The starting design was a 64-residue minibinder that lay against strands and loops of its target, an organic solvent tolerance-like N-terminal domain-containing protein from Paraburkholderia.

Target sequence, possibly a single domain of the protein: MTKKSLALSLLLSLAVQAHAASAPIHLTLGGAIKNSSRMNITPERSRIDVLVEGAGVITAQGKTVRFYALCNVIDTLDGTKQVEGAGDCELKSTAGGVAYLHYRGDAEHADRGRISIESGTGDFAGISGSVAVEASVNPTKVGKPVFLMEDQRDSASQP

Starting binder sequence: SSMSKKDLVLEYLKKHPDEAPIFWDYFLNDLKDAEDEEDIEVFSNLPLKILGLTDEELEADVFS

The two are predicted to dock like this:
């Protein structure tokens, strides 16, 4: 304990010295809605469950990783107001790395939330953290609606 | 010179078939068929963002 405490103090000192403002996390994820279901859970509330298949890019810590994504997103609406929003994605890089991304929606904003990503394997190693995002469904006349999620670049400084 | 951004994206993907499989199943048939200005913008810009290409880099590659 005491000897390990000295080693931990030295590691902490090096980490503090390396704490320049880190580059922000940038995320673009776009996809097609492959399945959706909707059910009323009360006369006033509905639940929407959506499967998204897509692609994206994440830039963090000087790394840029392009990926395929499979996501499940669940929204609970009271009329048009989102009272719950959550989602999960499995990300796979073209080189075979894997990571997991988790979305939690803001209580009063159906199109805003936050994602977190845990350090993954391969190309995703060392990519972890959290960023505020906007999400939208873009109707199209020629195809299925396109889901888009991007980090909020112009908000207050992230981390 | 007079190629639209839609045509530039399609030409880029023809020149780079190793990148095309990522996008064919999701976007490219809709991009090829898009006639509405808003659809064209959505389907043209999303591949560029994911590939990390600026408009200038796209043009430079296509016309090289």

All structures described here were computed models of the two chains together, and all outcomes were predictions drawn from them rather than measurements.

The binder's third helix supplied much of the interface. Its Asp39 rested on target Thr140 and hydrogen-bonded to the backbone of target Lys141, Phe43 covered target Thr140 and Val146, Leu46 lay over target Gly30, and Lys49 formed a salt bridge with target Glu150. Ile50 sat on target Ala55 and Gly56, and the Leu51 backbone hydrogen-bonded to target Arg66. From the second helix, Tyr26 met target Glu53 and Gly54, and Asp30 met target Val142. In the binder's loops, Ile22 touched target Thr94 and Asp36 paired with target Lys141. Each mutant was made from, and compared with, the best design up to that point, called the current lead.

Changing binder Asp39 to Asn was predicted to be harmful. The aspartate had engaged target Thr140 and the Lys141 backbone, whereas the mutant could not be placed reliably on the target. Asparagine is similar in size but neutral, so the negative charge may have mattered beside this lysine-bearing loop.

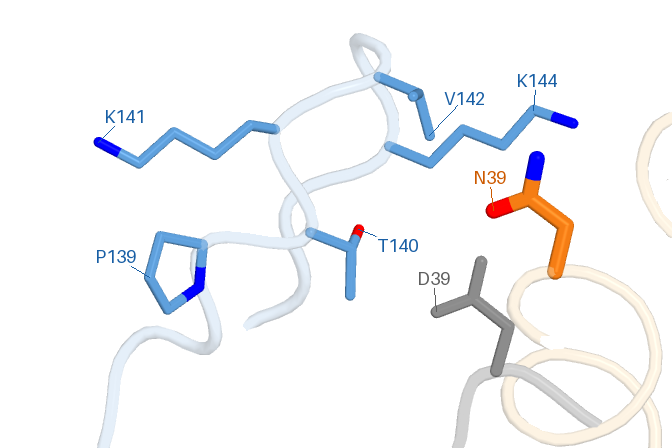
Asp39 to Asn, with the old side chain in gray, the new one in orange, and target residues including Thr140, Lys141 and Val142 in blue. In every panel, a dashed line is a polar contact in that particular model; the description keeps to bonds found in a majority of the models.

The Leu46 to Ile mutant outperformed the starting design in silico and became the current lead. Leucine had lain on target Gly30, while isoleucine leaned on target Val146. Branching closer to the backbone probably directed the same hydrophobic bulk toward a better-matched nonpolar partner.

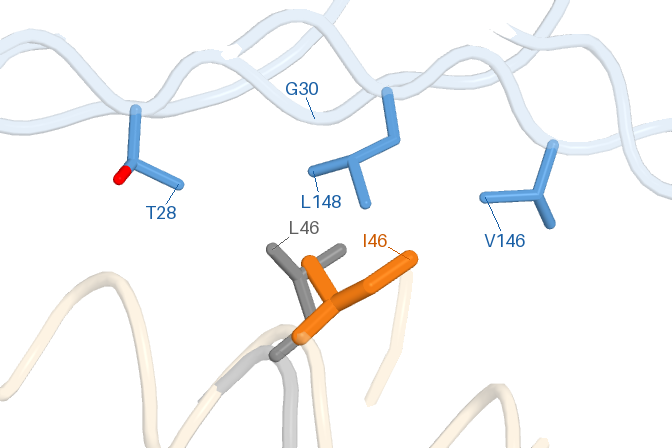
Leu46 to Ile beside target Thr28, Gly30, Val146 and Leu148.

Asp30 to Ile, in the binder's second helix, was disfavored by the calculation and set aside. Aspartate had rested against target Val142, but the mutant gave no dependable binding arrangement, leaving no new contacts from which to explain the result.

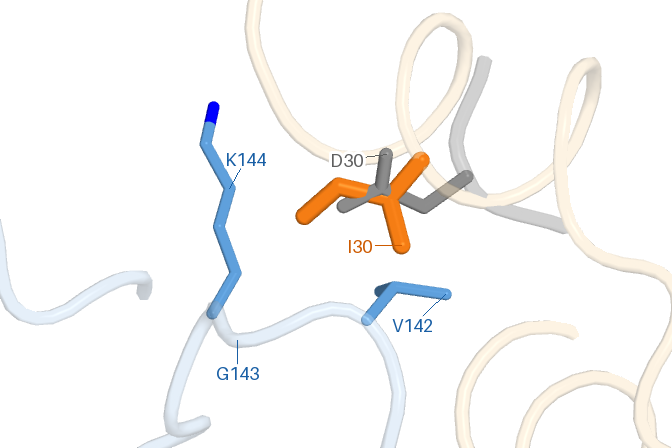
Asp30 to Ile near target Val142, Gly143 and Lys144.

Substituting Trp24 to Ser, in the loop before the second helix, made the design far more likely to bind, by the model. Tryptophan had made no consistent target contact, whereas serine sat against target Glu53. Binder Ile22 also left target Thr94 and gained Ala55, and binder Ile46 picked up target Gly30. Removing a bulky ring may have let the loop settle more closely on the strands. The current lead now carried Ser24 and Ile46.

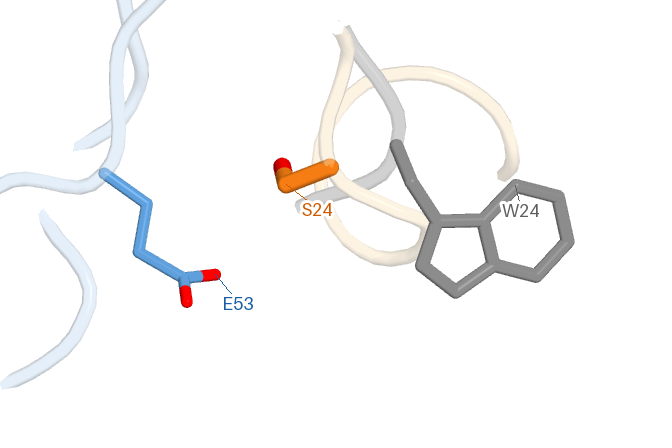
Trp24 to Ser beside target Glu53, with the old binder laid onto the new pose.

Asp33 to Glu, in the binder's second helix, was predicted to be harmless but brought no advantage and was not kept. Both acids only grazed target Val142, consistent with a peripheral position where one extra methylene group made little difference.

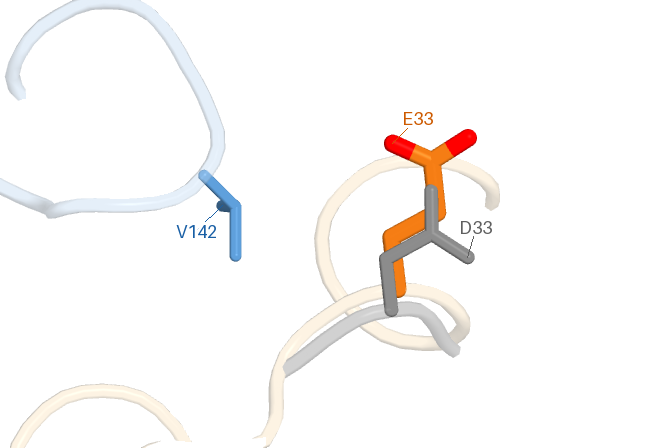
Asp33 to Glu next to target Val142.

The binder loop mutant Pro21 to Ala performed about as well as the current lead in silico and did not replace it. Proline had no persistent contact, and alanine merely brushed target Thr94. A hydrogen bond from binder Asp39 to the backbone of target Val142 disappeared without evident cost.

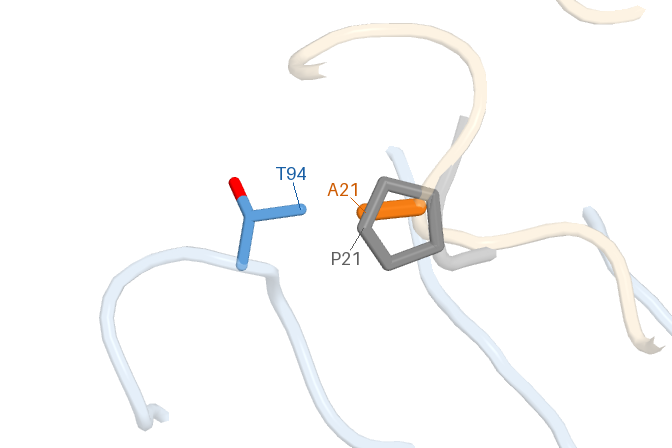
Pro21 to Ala near target Thr94.

With the neighboring substitution, Ile22 to Met, the design was less likely to bind, by the model. Isoleucine had nestled among target Ala55, Arg66, Phe67 and Tyr68, and methionine kept these partners except Phe67. The longer, more flexible chain probably fitted the patch less snugly than a compact, branched one.

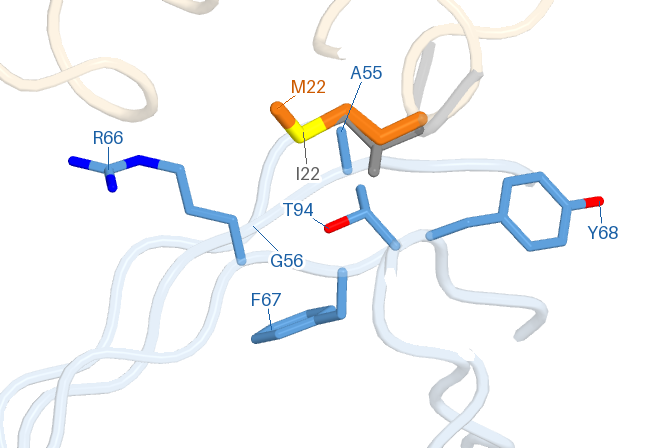
Ile22 to Met among target Ala55, Arg66, Phe67 and Tyr68.

Asp30 to Ile, now tested in a binder carrying Ser24, was favored by the calculation and joined the current lead. Contact moved from target Val142 to Lys144, whose long aliphatic stem can accommodate a hydrophobic neighbor, and binder Ser24 gained a hydrogen bond to target Glu53. There were losses too: binder Asp39 gave up its packing against target Lys141 and its hydrogen bond to the Val142 backbone, and binder Val42 parted from target Val146. Only position 24 distinguished this mutant from the earlier, disfavored one, suggesting that Ile30 depended on how the binder sat once the tryptophan was gone.

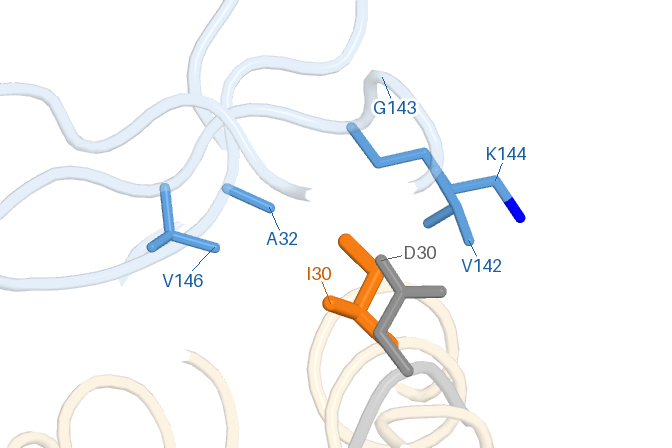
Asp30 to Ile with target Ala32, Val142, Lys144 and Val146.

Pro21 to Ala, repeated on this new background, was again predicted to be harmless, with no gain. Proline had lightly touched target Tyr68, and alanine made no lasting contact. The position appeared to contribute little to the interface, and proline was retained.

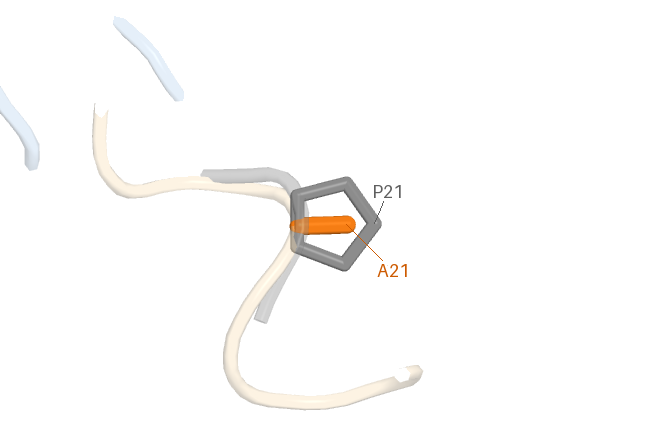
Pro21 to Ala, with no target residue close enough to be drawn.

Tyr26 to Ile, in the binder's second helix, underperformed by a wide margin in silico. Tyrosine by now lay on target Ala32 and Lys34, and isoleucine reached both as well. However, binder Ser24 lost its hydrogen bond to target Glu53, and binder Ile46 lost target Val146. The broad aromatic ring may therefore have held the binder in a position that supported contacts elsewhere.

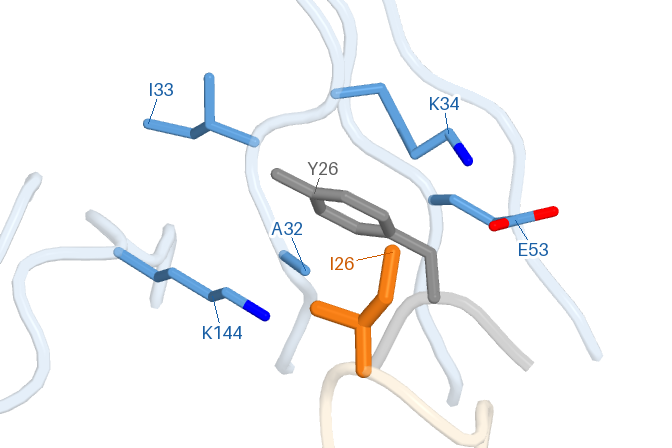
Tyr26 to Ile near target Ala32, Lys34 and Glu53.

Shortening binder Ile50 to Ala was predicted to be very harmful. Isoleucine had covered target Ala55 and Gly56 while its backbone hydrogen-bonded to target Arg66, but the mutant had no well-defined placement. Such small target residues leave a shallow surface that a lone methyl group was probably unable to cover.

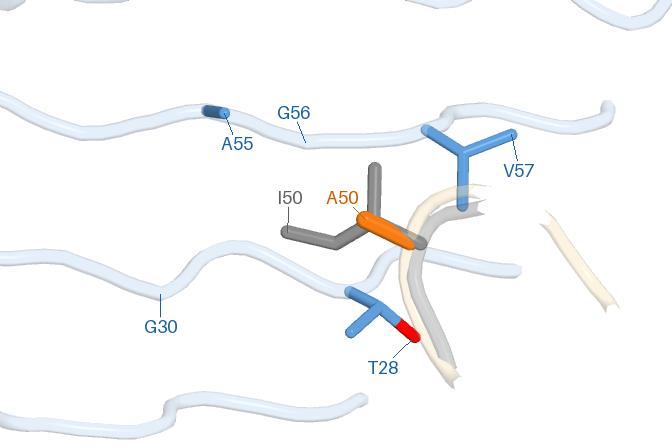
Ile50 to Ala near target Ala55, Gly56 and Val57, with the mutant laid onto the earlier design's pose.

The calculation strongly disfavored binder Tyr26 to Pro. Where tyrosine had pressed on target Ala32 and Lys34, proline only skimmed them and Glu53. Binder Ser24 lost its hydrogen bond to target Glu53 and binder Ile46 left target Gly30 and Val146, although binder Lys49 gained packing with target Thr28 and Glu150. As with isoleucine, loss of the ring was a plausible cause, and proline may also have strained the helix.

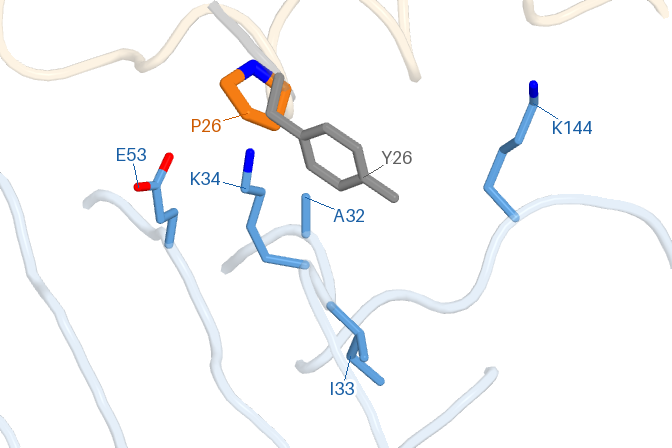
Tyr26 to Pro beside target Ala32, Lys34 and Glu53.

The Ile22 to Gln mutant was much less likely to bind, by the model. Close contact with target Ala55, Arg66 and Phe67 gave way to glancing contact with target Gly54, Ala55, Tyr68 and Thr94. The binder shifted, and its Ile50 backbone lost the hydrogen bond to target Arg66. Together with the methionine result, this suggested that both shape and nonpolar character mattered here.

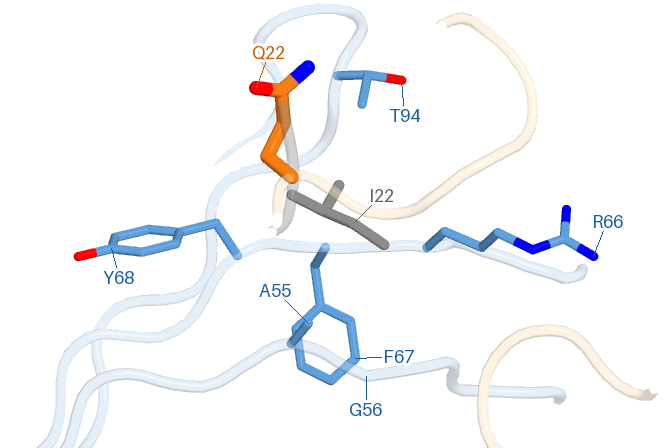
Ile22 to Gln among target Ala55, Arg66, Phe67, Tyr68 and Thr94.

Binder Ile50 to Thr greatly underperformed the current lead in silico. No reliable complex emerged to replace the one in which isoleucine engaged target Ala55, Gly56 and Arg66. Threonine shares isoleucine's branching but is smaller and polar, so, like alanine, it probably offered too little hydrophobic surface.

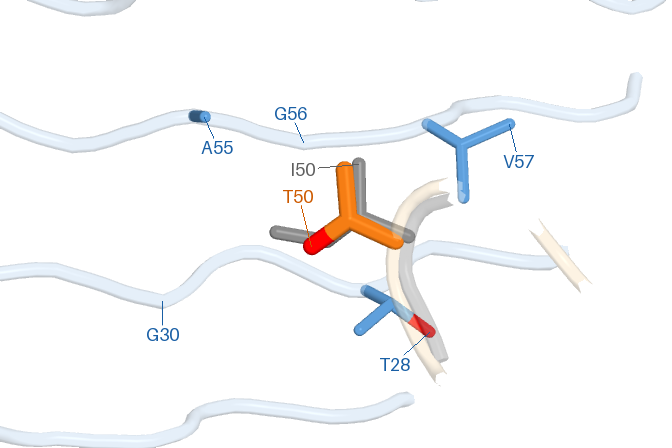
Ile50 to Thr near target Ala55, Gly56 and Val57, with the mutant superimposed on the earlier design's pose.

Lys49 to Leu, in the binder's third helix, was predicted to be highly harmful. The salt bridge with target Glu150 was exchanged for nonpolar contact with target Leu148, and the binder moved on the target. The charge pair had likely helped to fix the helix in place in a way that leucine could not.

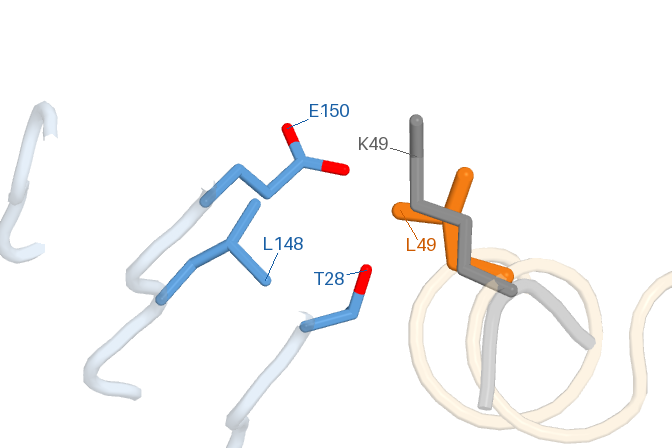
Lys49 to Leu with target Thr28, Leu148 and Glu150.

Phe27 to Thr, in the binder's second helix, was disfavored by the calculation. The ring had lain over target Gly31, whereas threonine met target Glu53. Binder Tyr26 gained target Ile33, but binder Ile46 lost target Gly30 and Val146. Glycine leaves a strand's backbone exposed, and a flat ring probably covered it better than a small polar group.

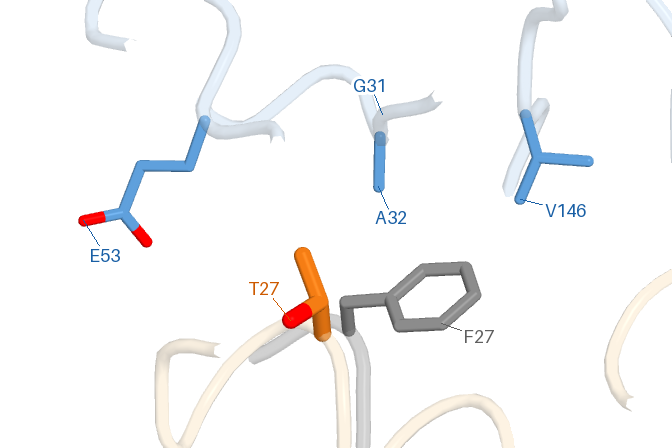
Phe27 to Thr near target Gly31, Ala32 and Glu53.

At the same position, Phe27 to Ile left the design far less likely to bind, by the model. Isoleucine contacted target Gly54 instead of Gly31, and binder Tyr26 gained target Glu53. Neither replacement kept the Gly31 contact, suggesting that hydrophobicity alone could not stand in for the ring. The contacts did not explain why isoleucine cost more than threonine.

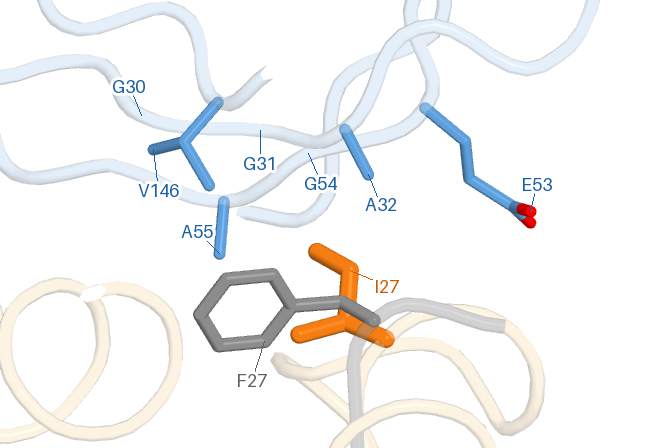
Phe27 to Ile with target Gly31, Ala32, Glu53 and Gly54.

Phe43 to Val, in the binder's third helix, outperformed the current lead in silico and was kept. Phenylalanine had spanned target Thr140 and Val146, while valine touched only Val146. Meanwhile, binder Glu38 gained a salt bridge with target Lys141, and binder Asp39 regained its packing against that lysine. The smaller side chain may have let the start of the helix approach the target loop.

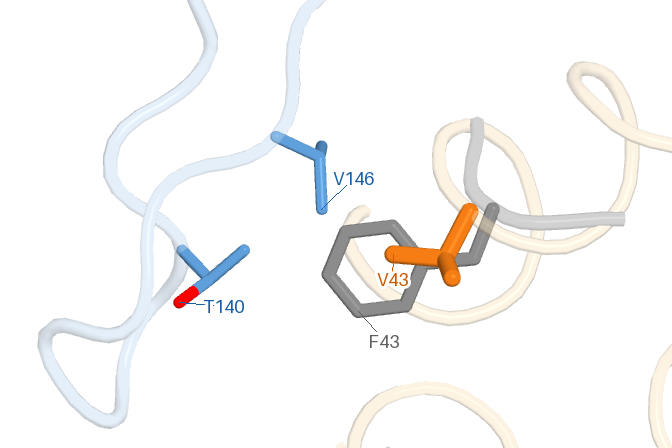
Phe43 to Val beside target Thr140 and Val146.

This mutant was the best design overall, combining Trp24 to Ser, Asp30 to Ile, Phe43 to Val and Leu46 to Ile. By the model, it was far more likely to bind than the starting design, and its interface was predicted with confidence.

Final binder sequence: SSMSKKDLVLEYLKKHPDEAPIFSDYFLNILKDAEDEEDIEVVSNIPLKILGLTDEELEADVFS

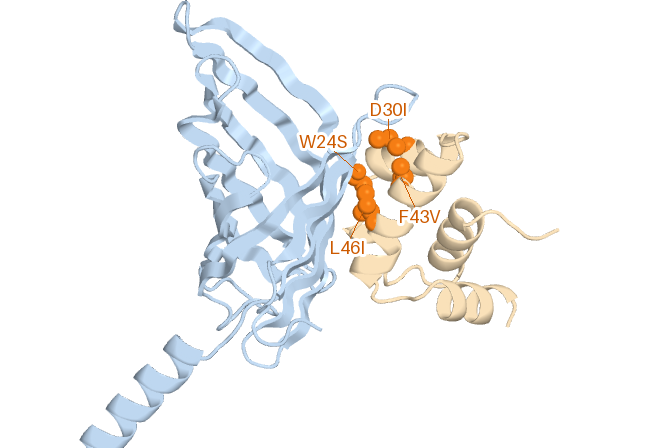
The final complex, with the target in pale blue, the binder in pale orange, and side chains that differ from the start as orange spheres.

Overall, the predictions favored a binder that covered the target's glycine- and alanine-rich strands with well-fitted hydrophobic side chains. These were isoleucine at binder position 22, against target Ala55 and Arg66 through Tyr68, and at position 50, over target Ala55 and Gly56. Aromatic rings were preferred at position 26, on target Ala32 and Lys34, and at position 27, on target Gly31 and Ala32. Around target Val146, the calculation favored branched aliphatic residues, namely binder Ile30, Val43 and Ile46, with Ile30 helpful only once the small, polar Ser24 was in place beside target Glu53.

Complementary charges flanked this core, with binder Lys49 facing target Glu150 and binder Asp36, Glu38 and Asp39 gathered around target Lys141. Binder positions 21 and 33 tolerated the substitutions tried. The predictions argued against bulky rings at positions 24 and 43, loss of the rings at 26 and 27, a flexible or polar chain at 22, a smaller or polar one at 50, and removal of the charge at 39 or 49.